Target, macrophage migration inhibitory factor homolog from Pentapetalae: MPCLNISTNVNLDAVDISSLHSDATAAVAALLRRPEAHVMVVLKGSVSITFGGSADPAAHAELMSVGGFSPDVNQRLSAAIAAILEAKLSVPKHRFILKFYDVKGSDCGWNGSTC

Starting binder: HLSEEERHELDLIAFLRRLQPRLVRSARERGARRGDEAQGRRIVARVRRTARELIEQEQRAVERLRQ

Predicted starting complex, target first:
């Protein structure tokens, strides 16, 4: 059950949010080899962020998954998600940080049980 | 015959080829809405480069699987 949690200082009022959710969901599902129906994307805009002391467009994300991570997969996830945020939010890839959280199924709750 | 691994890599290439035009369109539309079409063009160029690099990585992975 992958969950991608994105926070950005970009105001989302003029952003096509459904398209961003769609593209992020599809990228996570494709790269982790999971059904799209099992992917959650959380998006928070207008969050206070500085990076290098600057409030220029930036984003921070956390991707949790029960397995599926490797150095190669993680590099591809980082590149694909950064491209999505750059295209849709104008966040440059050098101002985006993505953390990977590989969790045990017993540490992931879903559908009233664990994964 | 295609292994599960080879099929997955080919599916990833197909996905990346579909994603690229969606991101190009988004970058153009955002540049136009913001009155900054030069930034939109720069982002389009970067998106195209990233998509190409990702596709090339998957194509090399397919080639290795076929050896």
């Amino acid at each position: 059950m992958p969950c991608l949690n994105i926070s950005t200082n970009v105001n989302l009022d003029a952003v096509d949010i459904s398209s961003l959710h769609s593209d992020a969901t599809a990228a996570v599902a494709a790269l982790l080899r999971r059904p799209e129906a099992h992917v959650m994307v959380v998006l928070k805009g207008s969050v206070s962020i500085t990076f290098g002391g600057s409030a220029d467009p930036a984003a921070h994300a956390e991707l949790m998954s029960v397995g599926g991570f490797s150095p190669d997969v993680n590099q591809r996830l980082s590149a694909a998600i950064a491209a999505i945020l750059e295209a849709k939010l104008s966040v440059p890839k050098h101002r985006f940080i993505l953390k990977f959280y590989d969790v045990k199924g017993s540490d992931c709750g879903w559908n009233g049980s664990t994964c | 015959h295609l292994s599960e691994e080879e099929r997955h890599e080919l599916d990833l290439i197909a996905f990346l080829r579909r994603l690229q035009p969606r991101l190009v369109r988004s970058a153009r539309e955002r540049g136009a809405r913001r009155g900054d079409e030069a930034q939109g063009r720069r982002i389009v160029a970067r998106v195209r480069r990233t998509a190409r690099e990702l596709i090339e990585q998957e194509q090399r992975a397919v080639e290795r699987l076929r050896q």

All structures and binding outcomes here are computational estimates, and none has been measured.

## Mutant 1

Problem. In the binder's first helix, Arg30 hydrogen-bonds to the target's Leu89 backbone and Ser90. In its second, Leu54 lies against target Arg76, Ala79 and Ala80, and Glu58 forms a salt bridge with Arg76. True or false: p.Arg30Tyr+p.Leu54Phe+p.Glu58Gln raises predicted affinity.

Solution. False; it falls sharply. Tyr30 merely rests on Ser90, Phe54 keeps leucine's partners, and Gln58 trades the salt bridge for a hydrogen bond. The lost polar links may explain it.

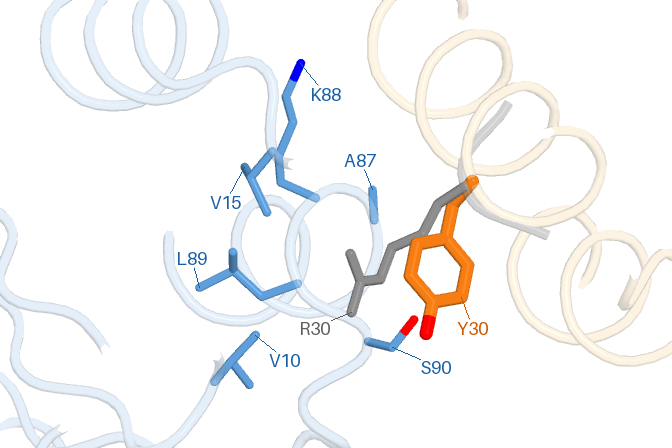
p.Arg30Tyr near target Leu89 and Ser90, with the old side chain gray, the new one orange and target residues blue. Only one of the repeated predictions is pictured each time, with dashes for its possible hydrogen bonds; some don't hold up in repeat predictions, and the text doesn't count them.

## Mutant 2

Problem. Binder Leu23 sits against target Ala83, Ile84 and Ala87, Ser26 hydrogen-bonds to target Lys88, and Glu58 pairs with target Arg76. Does p.Leu23Tyr+p.Ser26Phe+p.Glu58Trp hurt predicted binding?

Solution. Yes, badly. No reliable bound structure emerges. The aromatic rings may crowd a surface suited to smaller side chains.

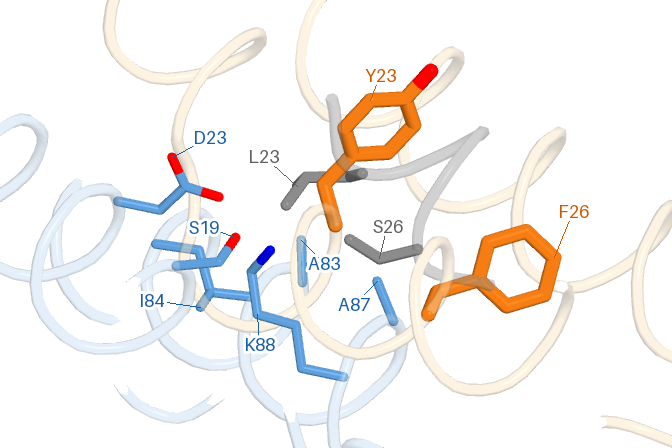
p.Leu23Tyr+p.Ser26Phe overlaid on the earlier pose, near target Ile84, Ala87 and Lys88.

## Mutant 3

Problem. Binder Leu23 covers the nonpolar patch around target Ile84, Ile43 touches target Glu86 and Ser90, and Gln57 hydrogen-bonds to target Gln75. Would you expect p.Leu23Lys+p.Ile43Tyr+p.Gln57Leu to loosen the binder's hold?

Solution. Yes, the modelled hold loosens greatly, and the binder's placement becomes uncertain. Burying lysine's charge is one plausible cost; leucine also cannot make glutamine's side-chain hydrogen bond.

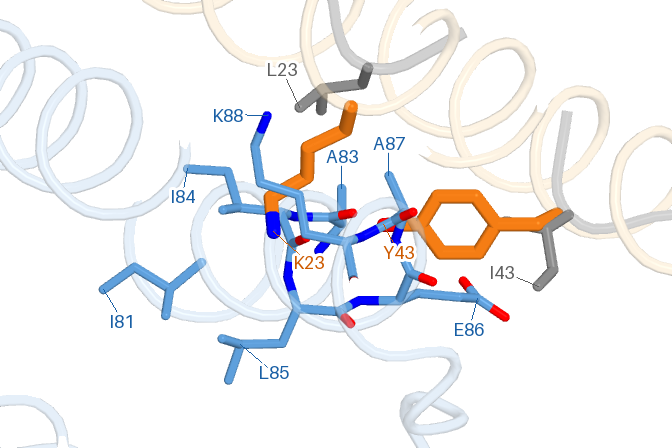
p.Leu23Lys+p.Ile43Tyr overlaid on the earlier pose, near target Ile84, Glu86 and Ala87.

## Mutant 4

Problem. Binder Phe15 lies across target Ala26, Ala27 and Ala30, while Arg30 bonds to target Leu89 and Ser90. Claim: p.Phe15Tyr+p.Arg30Trp improves on the best design so far. Agree or disagree?

Solution. Disagree; predicted binding is far worse, with no dependable pose. The alanines' methyl groups offer tyrosine's hydroxyl no partner, and tryptophan probably cannot reproduce arginine's bonds.

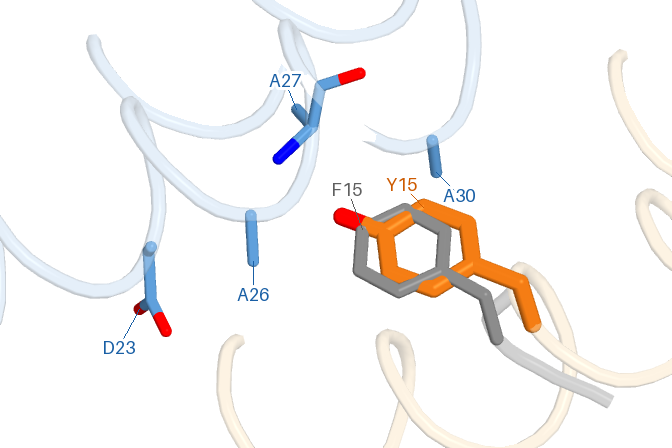
p.Phe15Tyr near target Ala26, Ala27 and Ala30.

## Mutant 5

Problem. Binder Arg30, Gln39 and Ile43 all reach target Ser90, Gln39 only faintly. True or false: p.Arg30Phe+p.Gln39His+p.Ile43Tyr boosts computed affinity.

Solution. False; it goes down. Tyr43 gains hydrogen bonds to the backbone of target Glu86 and Ala87, but Phe30 loses arginine's and His39 makes no lasting contact. The gain apparently fails to cover the losses.

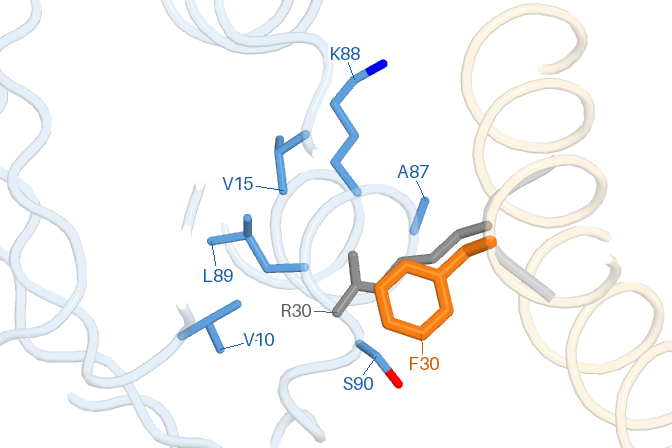
p.Arg30Phe near target Leu89 and Ser90.

## Mutant 6

Problem. Binder Gln39 grazes target Ser90, and Leu54 rests on target Arg76, Ala79 and Ala80. Is p.Gln39Ala+p.Leu54Phe predicted to harm binding?

Solution. Yes, severely. Ala39 sits clear of the target and Phe54 keeps the same partners, yet binder Leu12, Ser26 and Thr50 each lose packing against a target alanine. The larger ring may shift the binder.

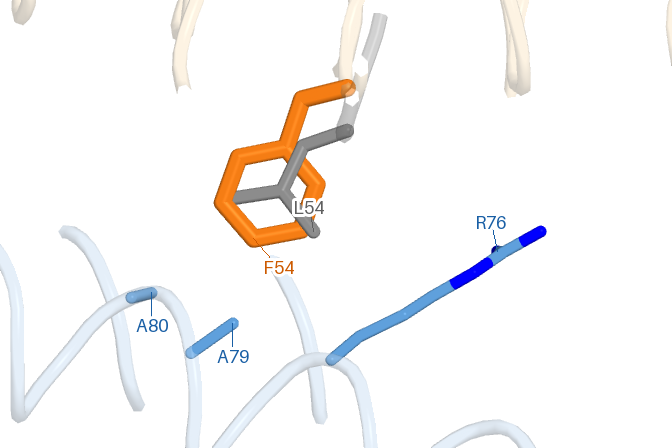
p.Leu54Phe near target Arg76, Ala79 and Ala80.

## Mutant 7

Problem. Neither Leu16 in the binder's first helix nor Arg60 in its second touches the target consistently. Would you expect p.Leu16Tyr+p.Arg60Ala to weaken the hold?

Solution. No, the predicted hold tightens, and this becomes the best design so far. Tyr16 brushes target Leu31 and Arg76, Ala60 stays out of contact, and binder Arg33 gains a hydrogen bond to the target's Ala14 backbone. Tyrosine may fill spare room, but these modest changes do not settle which mutation helps.

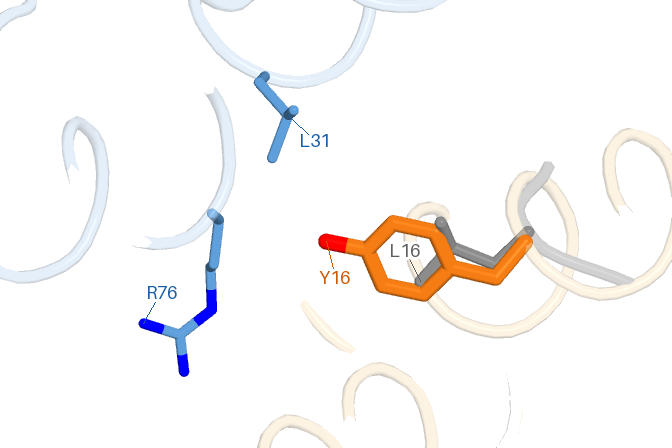
p.Leu16Tyr near target Leu31 and Arg76.

## Mutant 8

Problem. Binder Tyr16 skims target Leu31 and Arg76, Arg34 has no lasting contact, and Gln57 now only grazes target Gln75 and Arg76. Claim: p.Tyr16Phe+p.Arg34Pro+p.Gln57Asn beats the best design so far. Agree or disagree?

Solution. Disagree; it is predicted to bind much worse. Phe16 settles against target Leu31 and Ala80, but Asn57 no longer reaches Gln75, and binder Ile43 loses its contacts. Proline, lacking a backbone hydrogen-bond donor, may distort the first helix.

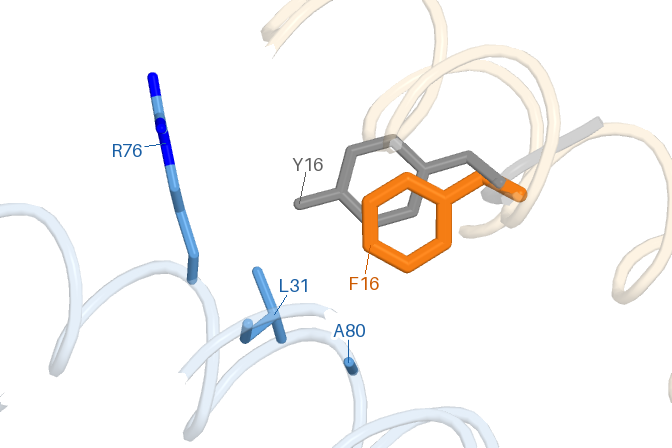
p.Tyr16Phe near target Leu31, Arg76 and Ala80.

## Mutant 9

Problem. Binder Tyr16 lightly touches target Leu31 and Arg76, Arg33 bonds to the target's Ala14 backbone, and Ile43 meets target Glu86 and Ser90. True or false: p.Tyr16Ala+p.Arg33Lys+p.Ile43Met increases predicted affinity.

Solution. False; it drops steeply. Lys33 preserves the bond, but Ala16 falls short of the target, Met43 keeps only Ser90, and binder Arg30 switches from the target's Leu89 backbone to Lys88's. Thinner packing may let the binder slip.

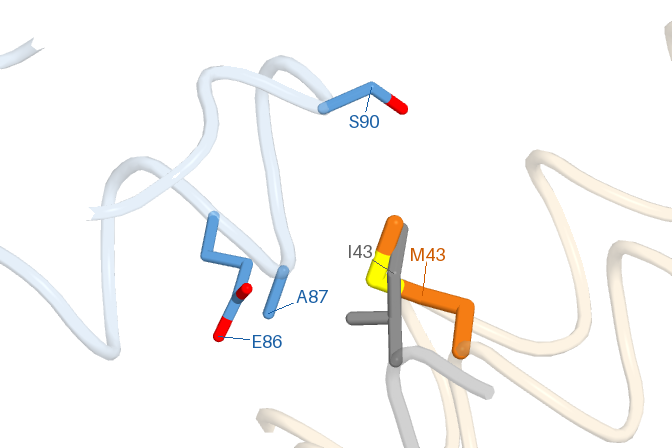
p.Ile43Met near target Glu86, Ala87 and Ser90.

## Mutant 10

Problem. Binder Arg22 forms a salt bridge with target Asp23, and Tyr16 lies near target Leu31 and Arg76. Does p.Tyr16Lys+p.Arg22Gln hurt computed binding?

Solution. Yes, greatly, leaving no trustworthy complex. Glutamine cannot form the salt bridge, and Arg76 may repel the lysine.

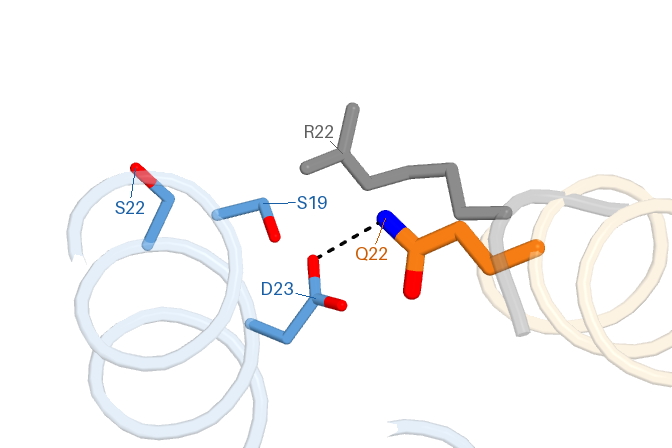
p.Arg22Gln near target Ser19, Ser22 and Asp23.

## Mutant 11

Problem. Binder Phe15 covers target Ala26, Ala27 and Ala30, while Leu19 and Arg22 both engage target Asp23. Would you expect p.Phe15Leu+p.Leu19Val+p.Arg22Glu to loosen the hold?

Solution. Yes, the predicted hold is far weaker and the pose unresolved. Smaller side chains probably leave gaps, and glutamate would face Asp23 with a like charge.

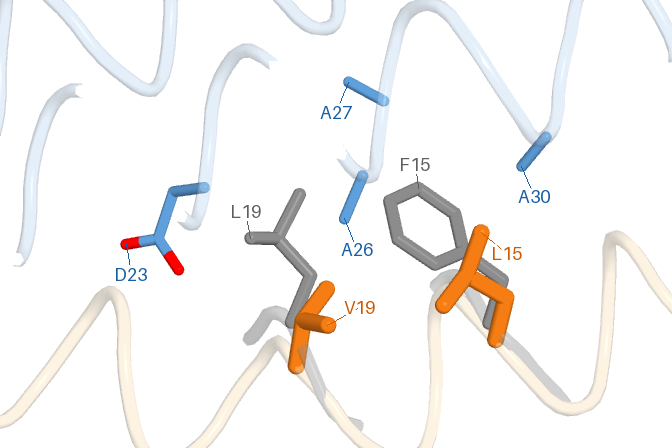
p.Phe15Leu+p.Leu19Val overlaid on the earlier pose, near target Asp23, Ala26, Ala27 and Ala30.

## Mutant 12

Problem. Binder Phe15 and Leu23 cover the nonpolar patches around target Ala27 and Ile84, respectively. Claim: p.Phe15Leu+p.Leu23Ile binds better than the best design so far. Agree or disagree?

Solution. Disagree; modelled binding is far poorer, with no convincing placement. Both replacements remain hydrophobic, so shape may matter: leucine lacks the flat ring, and isoleucine branches closer to the backbone.

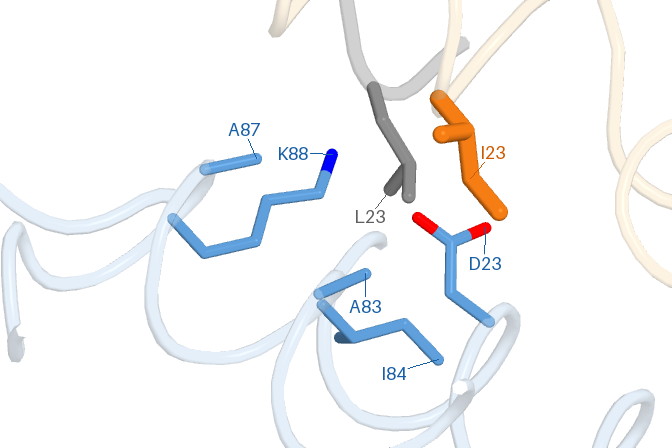
p.Leu23Ile near target Ala83, Ile84 and Ala87.

## Mutant 13

Problem. Binder Phe15 rests on the alanines around target Ala27, and Thr50 hydrogen-bonds to target Lys93. True or false: p.Phe15Gln+p.Thr50His lifts predicted affinity.

Solution. False; it plunges, and the bound arrangement is uncertain. Polar glutamine likely covers alanines poorly, and histidine may not fit threonine's space.

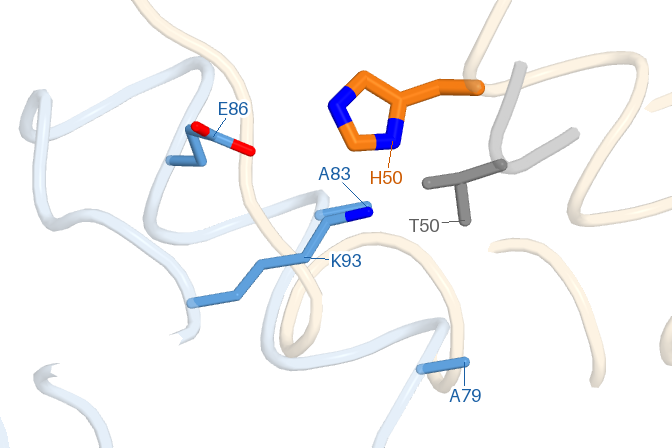
p.Thr50His overlaid on the earlier pose, near target Ala79, Ala83 and Lys93.

## Mutant 14

Problem. Binder Ser26 contacts target Ala87 and Lys88, Ile43 meets target Glu86 and Ser90, and Leu54 meets target Arg76 and Ala79. Is p.Ser26Trp+p.Ile43Ala+p.Leu54Trp predicted to damage binding?

Solution. Yes, heavily. Trp26 reaches target Asp16 but loses the hydrogen bond to Lys88, Ala43 loses contact, and Trp54 shifts toward target Ala83. Binder Arg30 also leaves target Leu89, suggesting that the added bulk displaces the helices.

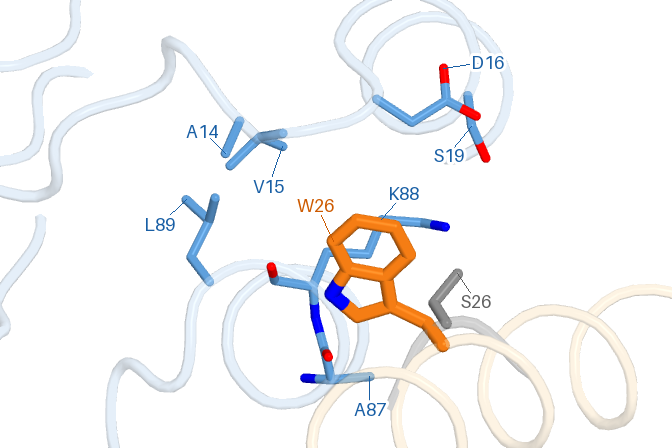
p.Ser26Trp near target Asp16, Ala87 and Lys88.

## Mutant 15

Problem. Binder Leu23 and Ala27 both touch target Ala87, while Phe15 lies over target Ala26, Ala27 and Ala30. Would you expect p.Phe15Leu+p.Leu23Ala+p.Ala27Asp to slacken the hold?

Solution. Yes, the computed hold weakens drastically, and no pose is credible. The mutant probably sheds nonpolar coverage while pressing a charge against a methyl group.

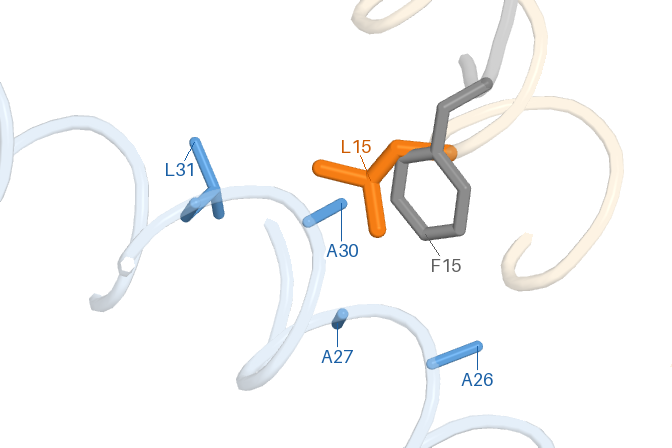
p.Phe15Leu overlaid on the earlier pose, near target Ala26, Ala27 and Ala30.

## Mutant 16

Problem. In the binder's second helix, Arg46 forms a salt bridge with target Glu86, while Ala61 and Val62 make no lasting contact. Claim: p.Arg46Asp+p.Ala61Ser+p.Val62Ile outperforms the best design so far. Agree or disagree?

Solution. Agree; it is predicted to bind better and becomes the best design so far. Ser61 hydrogen-bonds to target Arg76, Ile62 stays clear, and binder Thr50 and Leu54 gain packing against target Ala79, Ala83 and Ala80. These gains may outweigh placing Asp46 beside the like-charged Glu86, though no mutation is tested alone.

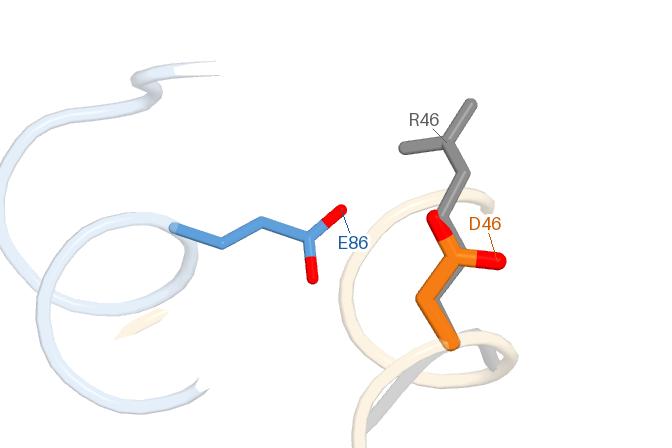
p.Arg46Asp near target Glu86.

## Mutant 17

Problem. Binder Ser26 nestles against target Ala87 and hydrogen-bonds to Lys88; Gly31 has no regular contact. True or false: p.Ser26Asp+p.Gly31Ile strengthens predicted binding.

Solution. False; it weakens greatly. Asp26 gains a salt bridge with Lys88 but approaches the target's negative Asp23, while Ile31 just grazes target Ser90. Repulsion or crowding may outweigh the new bridge.

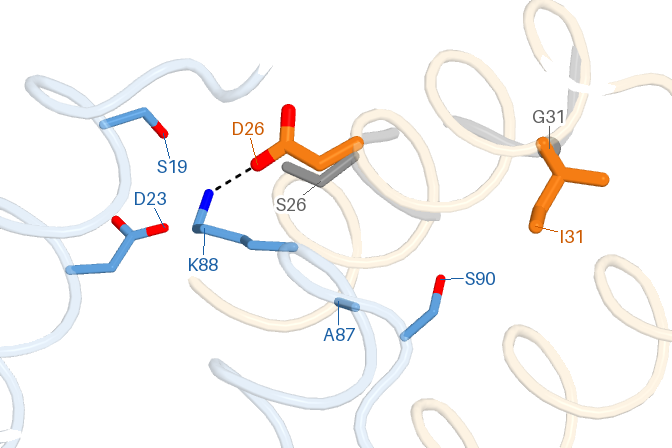
p.Ser26Asp+p.Gly31Ile near target Asp23, Lys88 and Ser90.

## What the predictions favor

The best design overall is mutant 16, carrying p.Leu16Tyr+p.Arg46Asp+p.Arg60Ala+p.Ala61Ser+p.Val62Ile. It is predicted to bind far better than the start, with a confidently modelled interface.

Final binder: HLSEEERHELDLIAFYRRLQPRLVRSARERGARRGDEAQGRRIVADVRRTARELIEQEQASIERLRQ

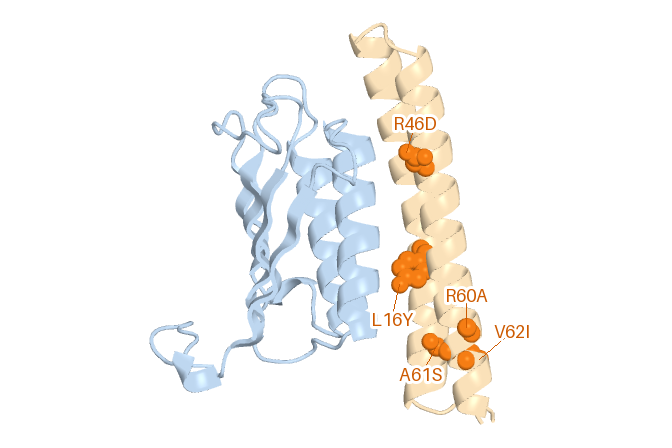
The final complex, with the target pale blue, the binder pale orange and side chains that differ from the start as orange spheres.

Because mutations come in groups, the preferences at single positions are inferences. The predictions favor close-fitting nonpolar side chains on the target's alanine-rich helices: binder Leu12 against Ala30 and Leu31, Phe15 across Ala26, Ala27 and Ala30, Leu23 against Ala83, Ile84 and Ala87, and Leu54 against Ala79 and Ala80. Small residues suit binder positions 26, 27 and 50, with isoleucine at 43 and tyrosine at 16.

Around that core, they favor well-placed polar partners: binder Arg22 for target Asp23, Ser26 for Lys88, Arg30 for the Leu89 backbone and Ser90, Thr50 for Lys93, and Glu58 and Ser61 for Arg76. The salt bridge to target Glu86 appears dispensable.

The changes to avoid are those seen only in mutants with poorer predicted binding: replacing binder Phe15 or Leu23, even conservatively, putting aromatic rings at 26, 30 or 54, and removing the positive charge at 22. A new salt bridge does not by itself signal a better design, and the predictions favor adding contacts at the edges while preserving the core.